Changing an antibody Fv against a CopY family transcriptional regulator

Target, a CopY family transcriptional regulator from Actinomycetota: MTNAKDERRPAGELEAGVLAVLWAAGTPLTPAEVQAALPHDPARTTVTTTLARLHDKGIAGRRRQGRGYAYFPVQDAPGLTALRMHSELERDADRETVLARFVAHLSPDDERLLRDLLDAEEQ

Starting Fv, with heavy chain (HC) and light chain (LC) each numbered sequentially: VH: EVQLVQSGAEVKKPGSSVKVSCKASGGTLSGYGVSWVRQAPGQGLEWMGVIAPFFGVTNYAQKFQGRVTITADESTSTAYMELSSLRSEDTAVYYCARASDSFFVFAYWGQGTLVTVSS VL: NFMLTQPHSVSESPGKTVTISCTRSSGSIGSHDVQWYQQRPGSAPTTVIYEDSKRPSGVPDRFSGSIDSSSNSASLTISGLKTEDEADYYCQSLDTSRLHRVFGGGTKLTVL

Predicted complex (target, then binder):
């Protein structure tokens, strides 16, 4: 009945929890401040890594504060649009078909742009 | 240019509920924290809670936990605050406030909604 | 939990300078940014200082904010007082352990 798999789910829950903390704060927070607000006392390095990942995904912004960063949720139109696109992709079980249809609807200019962006990322 | 327009004044009986709306014009609520702050007659400002509309995530002041529900409808750019089990001490002006791009949480304020609780 | 304590009222003559204090009861005042709000009679509050000392666009530079670690307090200073500055002023900070916003009790500024 109980199993160890339930204990492994914190990764997605931690990201959601970190993001919820940033939104509830409404001001940039350091990893220490985020850690203090999270349940279950996660390690500082885990919180920092999660914040960095959210930033790399374009879901959180950051500004330099001291020797590190303070993080805040995305508050610009392109970032919110990217979040909505990502959320829609995550809702569909047939991710491959969704992506194929999305690509099929791209203009030639957008197709080239997307191709260039993906090639740059692999570099 | 962002304006927050709140619903009109309400008179309520003790034990009932009130739901105040806060609609953004000239901008959006998506991507910003929206807080509710109240002010009893002759008193100071009191923070009630916040919602992140995109994620539906809320955080409530402990004093209101269990009685307040803050929601948002992104399609209409409207936030709501519902307060239940009203008492005479809940008589106050209720404000909504939205954060800004410059990261201050009460950048834009609604005009306020007077809620009067009397028998 | 902490409280932010402000004087109940202050008064000063036009053209002069006034300072409104905001003292934090526990923990450091510097642990998170302090904001200041102005509320004129019958109106909603407006922001005059954020991030301790920054002014929103449209707020005159005669409004300034500061932090004093030794007294564990923030201050709003208004120089060149005008009659239009007569208002209630509130400080505000974040309780990071709960992510709750804490307001000071408010200070009524009278310009005589």
């Amino acid at each position: 009945m109980t199993n160890a798999k339930d204990e492994r789910r914190p990764a997605g829950e931690l990201e959601a929890g970190v993001l919820a903390v940033l939104w509830a704060a409404g001001t940039p927070l350091t990893p220490a401040e985020v850690q203090a607000a999270l349940p279950h006392d996660p390690a500082r390095t885990t919180v920092t890594t999660t914040l960095a990942r959210l930033h790399d995904k374009g879901i959180a912004g950051r500004r330099r504060q001291g020797r590190g960063y303070a993080y805040f949720p995305v508050q610009d139109a392109p970032g919110l649009t990217a979040l909505r696109m990502h959320s829609e992709l995550e809702r569909d079980a047939d991710r491959e078909t969704v992506l194929a249809r999305f690509v099929a609807h791209l203009s030639p200019d957008d197709e080239r742009l997307l191709r260039d962006l993906l090639d740059a990322e692999e570099q | 240019e962002v304006q927050l327009v709140q619903s009109g004044a309400e008179v309520k009986k003790p034990g009932s509920s009130v739901k105040v709306s806060c609609k953004a014009s000239g901008g959006t609520l998506s991507g910003y924290g929206v807080s509710w702050v109240r002010q009893a007659p002759g008193q100071g400002l009191e923070w009630m809670g916040v919602i992140a509309p995109f994620f539906g995530v809320t955080n409530y002041a402990q004093k209101f936990q269990g009685r307040v529900t803050i929601t948002a409808d992104e399609s209409t750019s409207t936030a709501y605050m519902e307060l239940s089990s009203l008492r005479s001490e809940d008589t106050a002006v209720y404000y909504c406030a939205r954060a800004s791009d410059s990261f201050f949480v009460f950048a834009y304020w609604g005009q306020g909604t007077l809620v009067t609780v009397s028998s | 939990n902490f409280m932010l304590t402000q004087p109940h009222s202050v008064s000063e003559s036009p053209g002069k300078t006034v300072t409104i204090s905001c003292t934090r009861s526990s923990g450091s005042i510097g642990s998170h940014d302090v904001q200041w709000y102005q509320q004129r009679p019958g109106s909603a509050p407006t922001t005059v200082i954020y991030e301790d000392s920054k002014r929103p666009s449209g707020v005159p530079d005669r409004f300034s904010g500061s932090i004093d670690s030794s007294s564990n307090s923030a201050s709003l200073t208004i120089s060149g007082l005008k009659t239009e500055d007569e208002a209630d002023y509130y400080c505000q900070s974040l309780d990071t352990s709960r992510l709750h916003r804490v307001f000071g009790g408010g200070t009524k500024l009278t310009v005589l």

All structures and binding outcomes here are computed predictions, with no experimental support.

1. Does HC F103N show enhanced predicted affinity over the reference, the best design so far? Result: No, diminished. In the starting design, this CDR-H3 phenylalanine rests against target P28, F72 and Q75. With asparagine, the complex cannot be modelled reliably, perhaps because a small amide cannot cover the proline and aromatic rings. The starting design remains the reference.

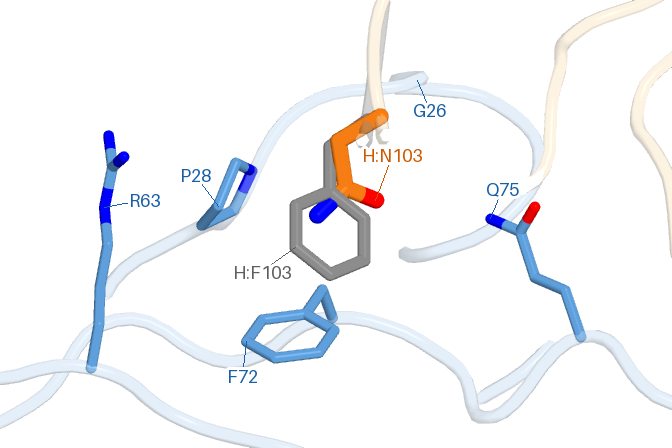
HC F103N near target P28, F72 and Q75, with the old side chain gray, the new one orange and target residues blue. Only one of the repeated predictions is pictured each time, with dashes for its possible hydrogen bonds; the text follows the consensus of the predictions, so the two can differ.

2. Does HC G31Y weaken or strengthen the modelled association with the target? Result: Strengthens it. The CDR-H1 glycine only grazes target W23, Q75 and L80, whereas tyrosine lies against A77 and L80 and hydrogen-bonds to T81. A ring tipped with a hydroxyl seems to suit this partly nonpolar helix, outweighing losses such as the hydrogen bond from HC S30 to target R84. The change joins the reference.

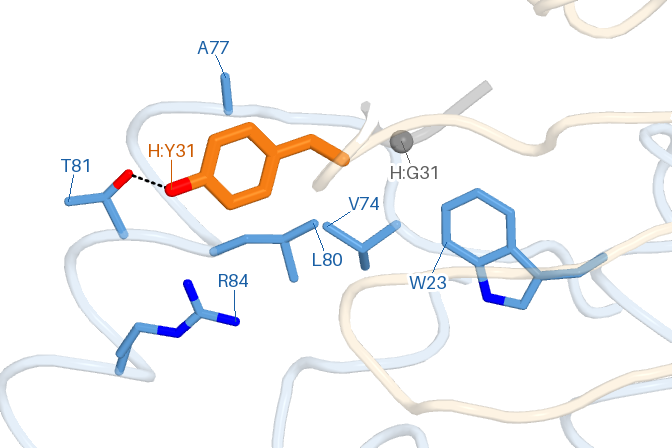
HC G31Y beside target A77, L80 and T81.

3. Is LC L99M predicted to be favourable or unfavourable for binding? Result: Unfavourable. The CDR-L3 leucine sits against target V21, A24, A25 and A37. Methionine keeps A37 but trades the others for L29 and E33, suggesting that the branched side chain fits the alanine-rich patch better. Leucine stays.

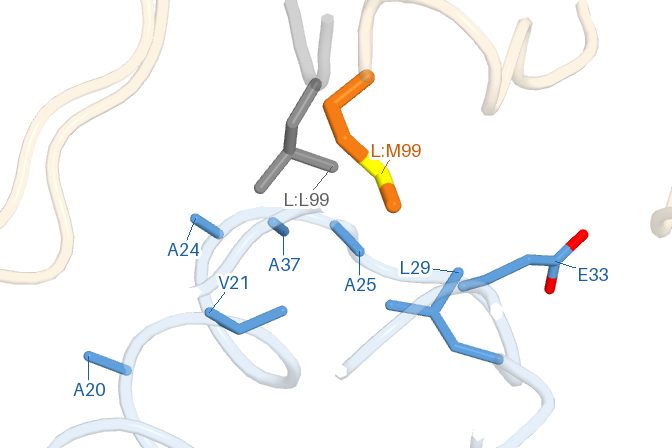
LC L99M among target V21, A24, A25, L29, E33 and A37.

4. Does HC G33I show enhanced computed affinity over the reference? Result: No, comparable. Isoleucine in CDR-H1 presses against target W23, which glycine hardly reaches. However, HC V50 and N59 lose target A24, and HC F55 loses target I59, so gains and losses may cancel. The reference is unchanged.

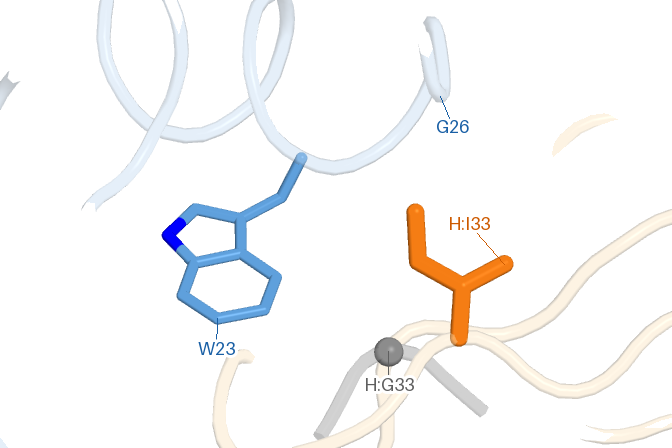
HC G33I next to target W23 and G26.

5. Does HC Y31L/T58V/F103H weaken or strengthen the predicted association? Result: Weakens it greatly. The binder shifts, and HC L31 keeps target L80 but loses A77 and the hydrogen bond to T81. HC position 58 in CDR-H2 loses a faint contact with target A20, while HC position 103 only brushes target Q75 before and after. Losing the tyrosine is a plausible cause, but no change is isolated. None is kept.

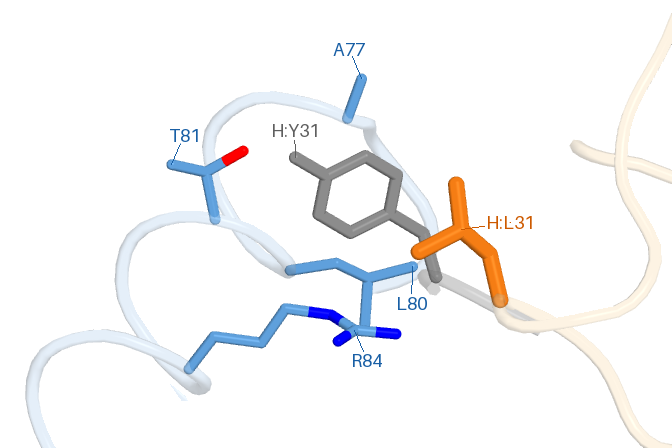
HC Y31L with target A77, L80, T81 and R84.

6. Is HC F54I/F104I with LC H32G favourable or unfavourable for modelled binding? Result: Strongly unfavourable. In CDR-H2, HC I54 keeps target R84 but exchanges L80 for W23. In CDR-H3, HC I104 loses the contact that phenylalanine makes with target G26, and in CDR-L1, glycine removes the histidine's hydrogen bond to target E33. Stripping rings from three loops probably leaves the target less well covered. The reference stands.

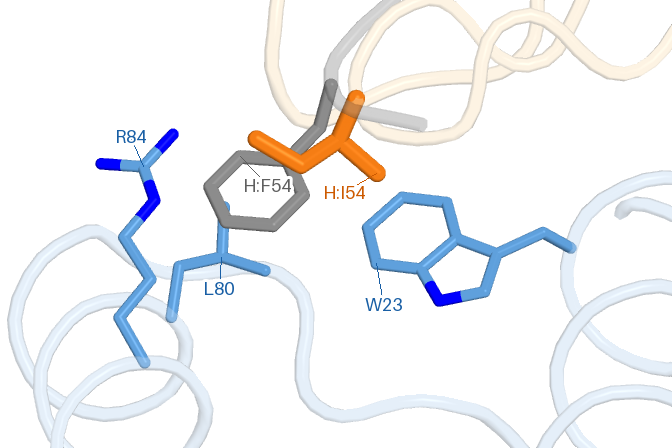
HC F54I near target W23, L80 and R84, with the old binder overlaid on the new pose.

7. Is HC Y31W/S100P/F104Y expected to enhance affinity? Result: No, it is expected to diminish it sharply. In the reference, HC Y31 hydrogen-bonds to target T81, the backbone of HC S100 in CDR-H3 bonds to target Q75, and HC F104 covers target G26. The variant has no dependable placement. Larger rings may crowd the site, or proline may distort the loop. All three changes are dropped.

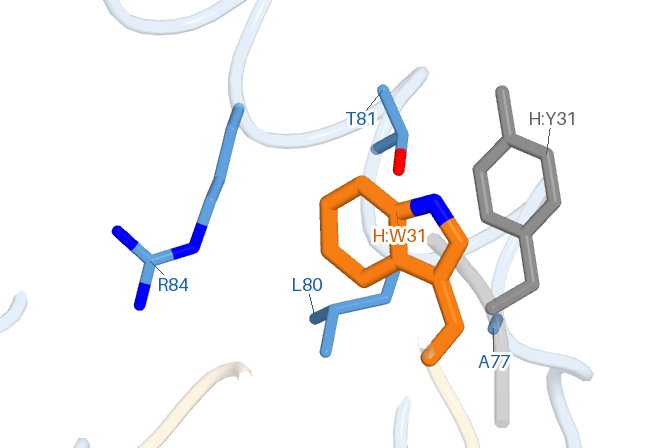
HC Y31W with target A77, L80, T81 and R84.

8. Does HC F104T with LC L94F weaken or strengthen the computed association? Result: Strengthens it. LC position 94 in CDR-L3 moves from target A25 to G26 and T27, while HC position 104 moves from target G26 to T27. A flat ring may lie well on the exposed backbone around that glycine. Backbone hydrogen bonds also form from HC D101 to target Q75 and from LC S31 to target Q65, and LC D33 regains a salt bridge with target R63. Neither change can be credited alone, and both enter the reference.

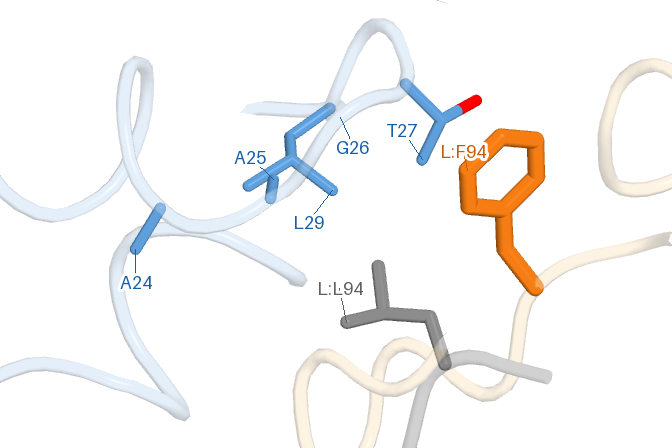
LC L94F beside target A25, G26 and T27.

9. Is HC S102G favourable or unfavourable for predicted binding? Result: Unfavourable. Both residues merely skim target Q75, so direct contacts do not explain the result. Glycine may loosen CDR-H3, as neighbouring HC F103 comes away from target T27 and P28. Serine is retained.

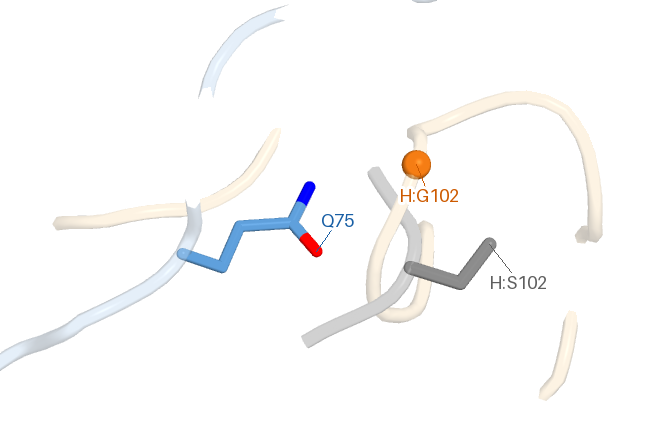
HC S102G near target Q75.

10. Does HC S30R/F54S with LC D33N show enhanced modelled affinity? Result: No, greatly diminished. In the reference, HC S30 in CDR-H1 has no lasting contact, HC F54 leans on target L80 and R84, and LC D33 in CDR-L1 pairs with target R63. The variant's position is uncertain, but it lacks both that ring and that negative charge, and its new arginine might repel target R84. The changes are discarded.

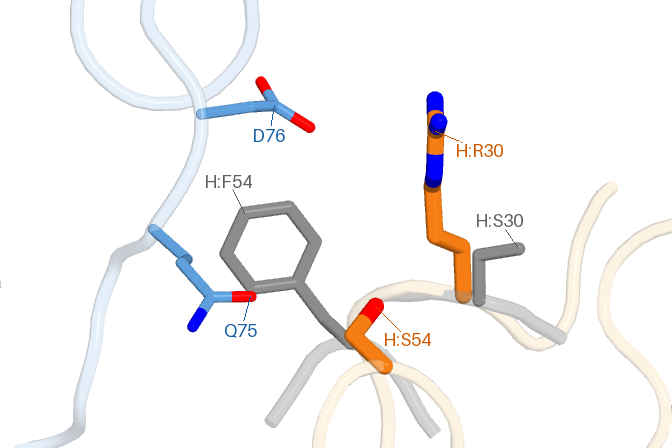
HC S30R/F54S with target Q75 and D76, the old binder superimposed on the new pose.

11. Does HC Y31G weaken or strengthen the predicted association? Result: Weakens it. Returning to glycine gives up close contact with target A77, L80 and T81, including the hydrogen bond. HC S30 recovers its bond to target R84, apparently too little to compensate. This mirrors trial 2 in a different background, and tyrosine stays.

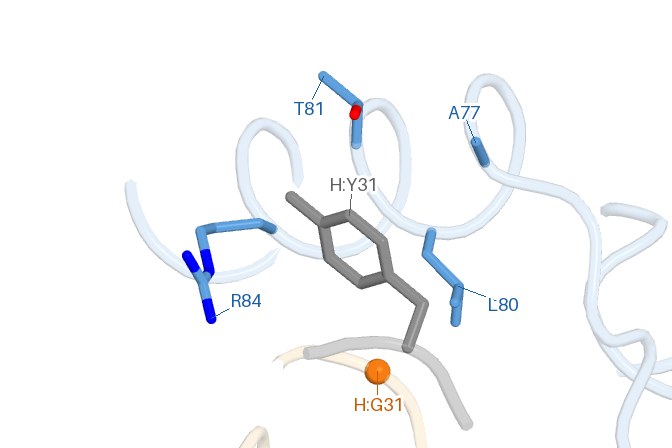
HC Y31G beside target A77, L80, T81 and R84.

12. Is HC S102E computed to be favourable or unfavourable for binding? Result: Unfavourable. Serine's glancing contact with target Q75 disappears, and glutamate finds no steady partner. Nearby, HC D101 loses its backbone bond to target Q75, and HC F103 leaves target G26 and T27. Since glycine also fares worse, serine may help hold the shape of CDR-H3. It remains in place.

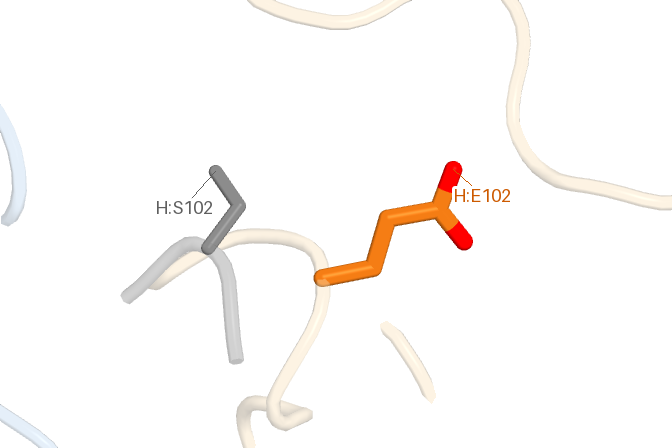
HC S102E, with the old binder overlaid on the new pose and no target residue near enough to draw.

13. Does HC S30G with LC T96Y show enhanced predicted affinity? Result: No, much diminished. In CDR-L3, LC T96 nestles against target L29 and E33 and hydrogen-bonds to E33. Tyrosine touches target E33 and A36 but loses the bond, possibly because its hydroxyl reaches too far. HC position 30 has no stable contact either way, though glycine could affect its loop. Neither change is adopted.

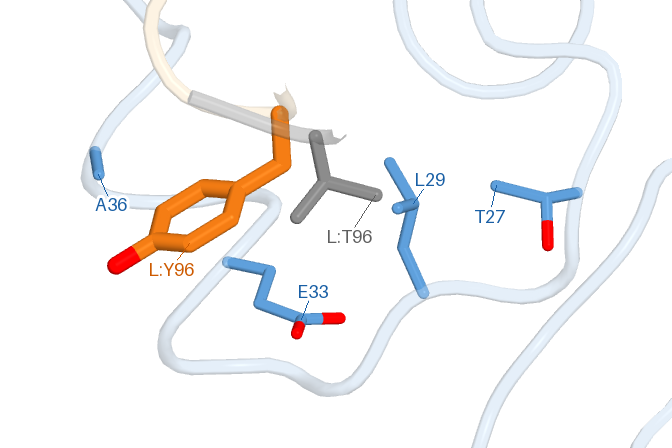
LC T96Y among target T27, L29, E33 and A36.

14. Does HC F54D/D101N weaken or strengthen the modelled association? Result: Weakens it greatly. HC D54 forms a salt bridge with target R84 but gives up L80, while framework residue HC E74 loses its own bridge to that arginine. HC N101 lacks the backbone bond to target Q75, and HC Y31 loses its bond to target T81. The new charge pair seems only to replace an existing one at the cost of nonpolar contact, although either change could contribute. The reference holds.

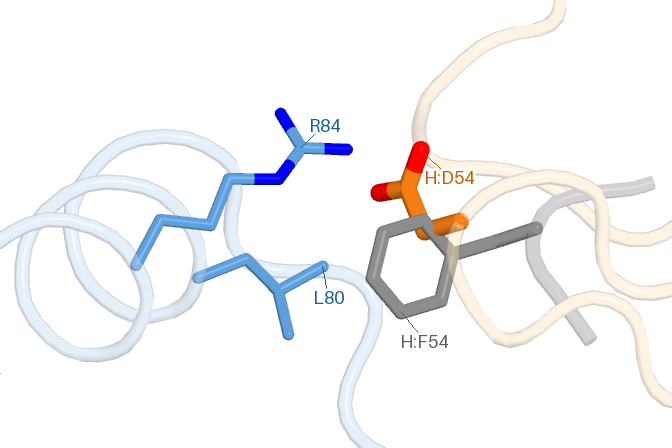
HC F54D next to target L80 and R84.

15. Is HC Y32D expected to be favourable or unfavourable for binding? Result: Strongly unfavourable. This CDR-H1 tyrosine lies against target Q75, and with aspartate no trustworthy arrangement emerges. A short, charged side chain probably cannot replace the ring's broad surface and may be costly to bury. Tyrosine is kept.

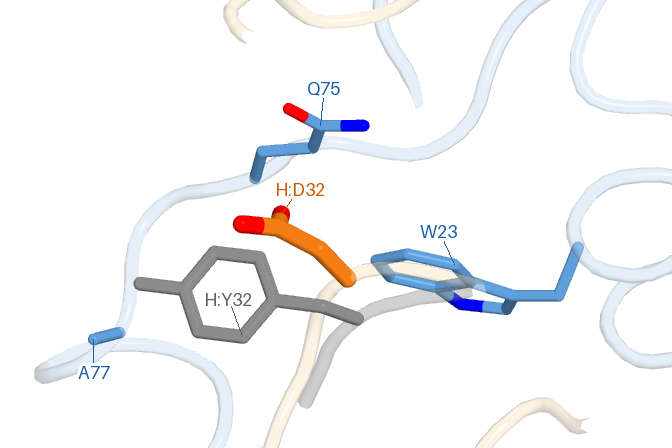
HC Y32D near target W23, Q75 and A77.

16. Does HC G33I/T104F with LC T96S show enhanced computed affinity? Result: Yes, enhanced. HC I33 turns a marginal contact with target W23 into close packing, and the restored HC F104 meets target G26 and F72 instead of T27. LC S96 lets go of target L29 but keeps the hydrogen bond to E33. Added nonpolar contact may outweigh the lost backbone bonds from HC S100 and D101 to target Q75. HC G33I alone looks neutral in trial 4, and the gain here belongs to the combination, which becomes the reference.

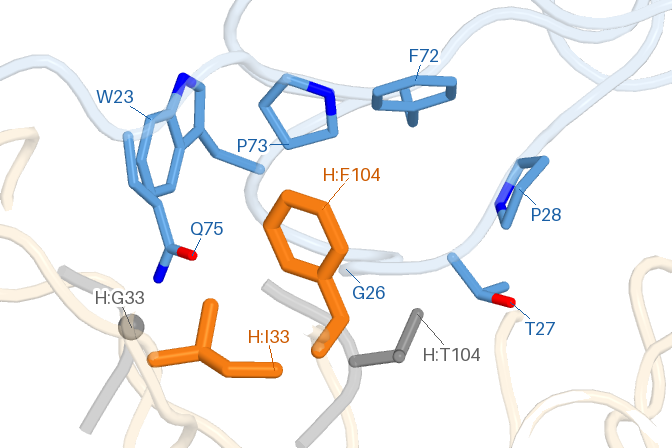
HC G33I/T104F with target W23, G26, T27 and F72.

The best design overall comes from trial 16 and differs from the start by HC G31Y/G33I and LC L94F/T96S. It is predicted to bind far better than the starting Fv, with moderate confidence in the modelled interface.

Final sequence: VH: EVQLVQSGAEVKKPGSSVKVSCKASGGTLSYYIVSWVRQAPGQGLEWMGVIAPFFGVTNYAQKFQGRVTITADESTSTAYMELSSLRSEDTAVYYCARASDSFFVFAYWGQGTLVTVSS VL: NFMLTQPHSVSESPGKTVTISCTRSSGSIGSHDVQWYQQRPGSAPTTVIYEDSKRPSGVPDRFSGSIDSSSNSASLTISGLKTEDEADYYCQSFDSSRLHRVFGGGTKLTVL

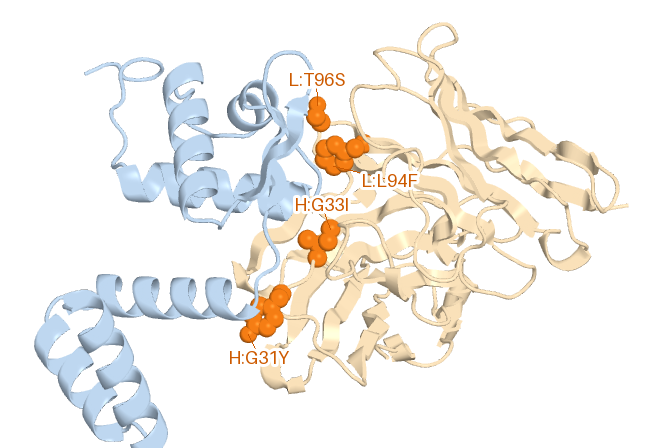
The whole final complex, with the target pale blue, the binder pale orange and side chains that differ from the start as orange spheres.

The predictions favour aromatic and other nonpolar side chains over the target's helices. The clearest case is tyrosine at HC 31, which covers target A77 and L80, bonds to T81 and outperforms glycine in two backgrounds. HC Y32 on target Q75 also has support from a single change. HC F54 covers target L80 and R84, while HC I33, A52 and F55 surround target W23. Around target A25 to T27 and F72, the best model places phenylalanines at LC 94 and HC 104, though these are tested only in combinations.

The favoured polar contacts are a small hydroxyl residue at LC 96 and histidine at LC 32 for target E33, and acidic residues at LC 33 and HC 74 for target R63 and R84, respectively. The predictions argue against small polar or charged replacements for HC Y32 and F103, methionine at LC 99, and glycine or glutamate at HC 102, even though its serine hardly meets the target. Less certainly, because other changes accompany them, they also disfavour removing the ring at HC 54 or placing a bulky one at LC 96.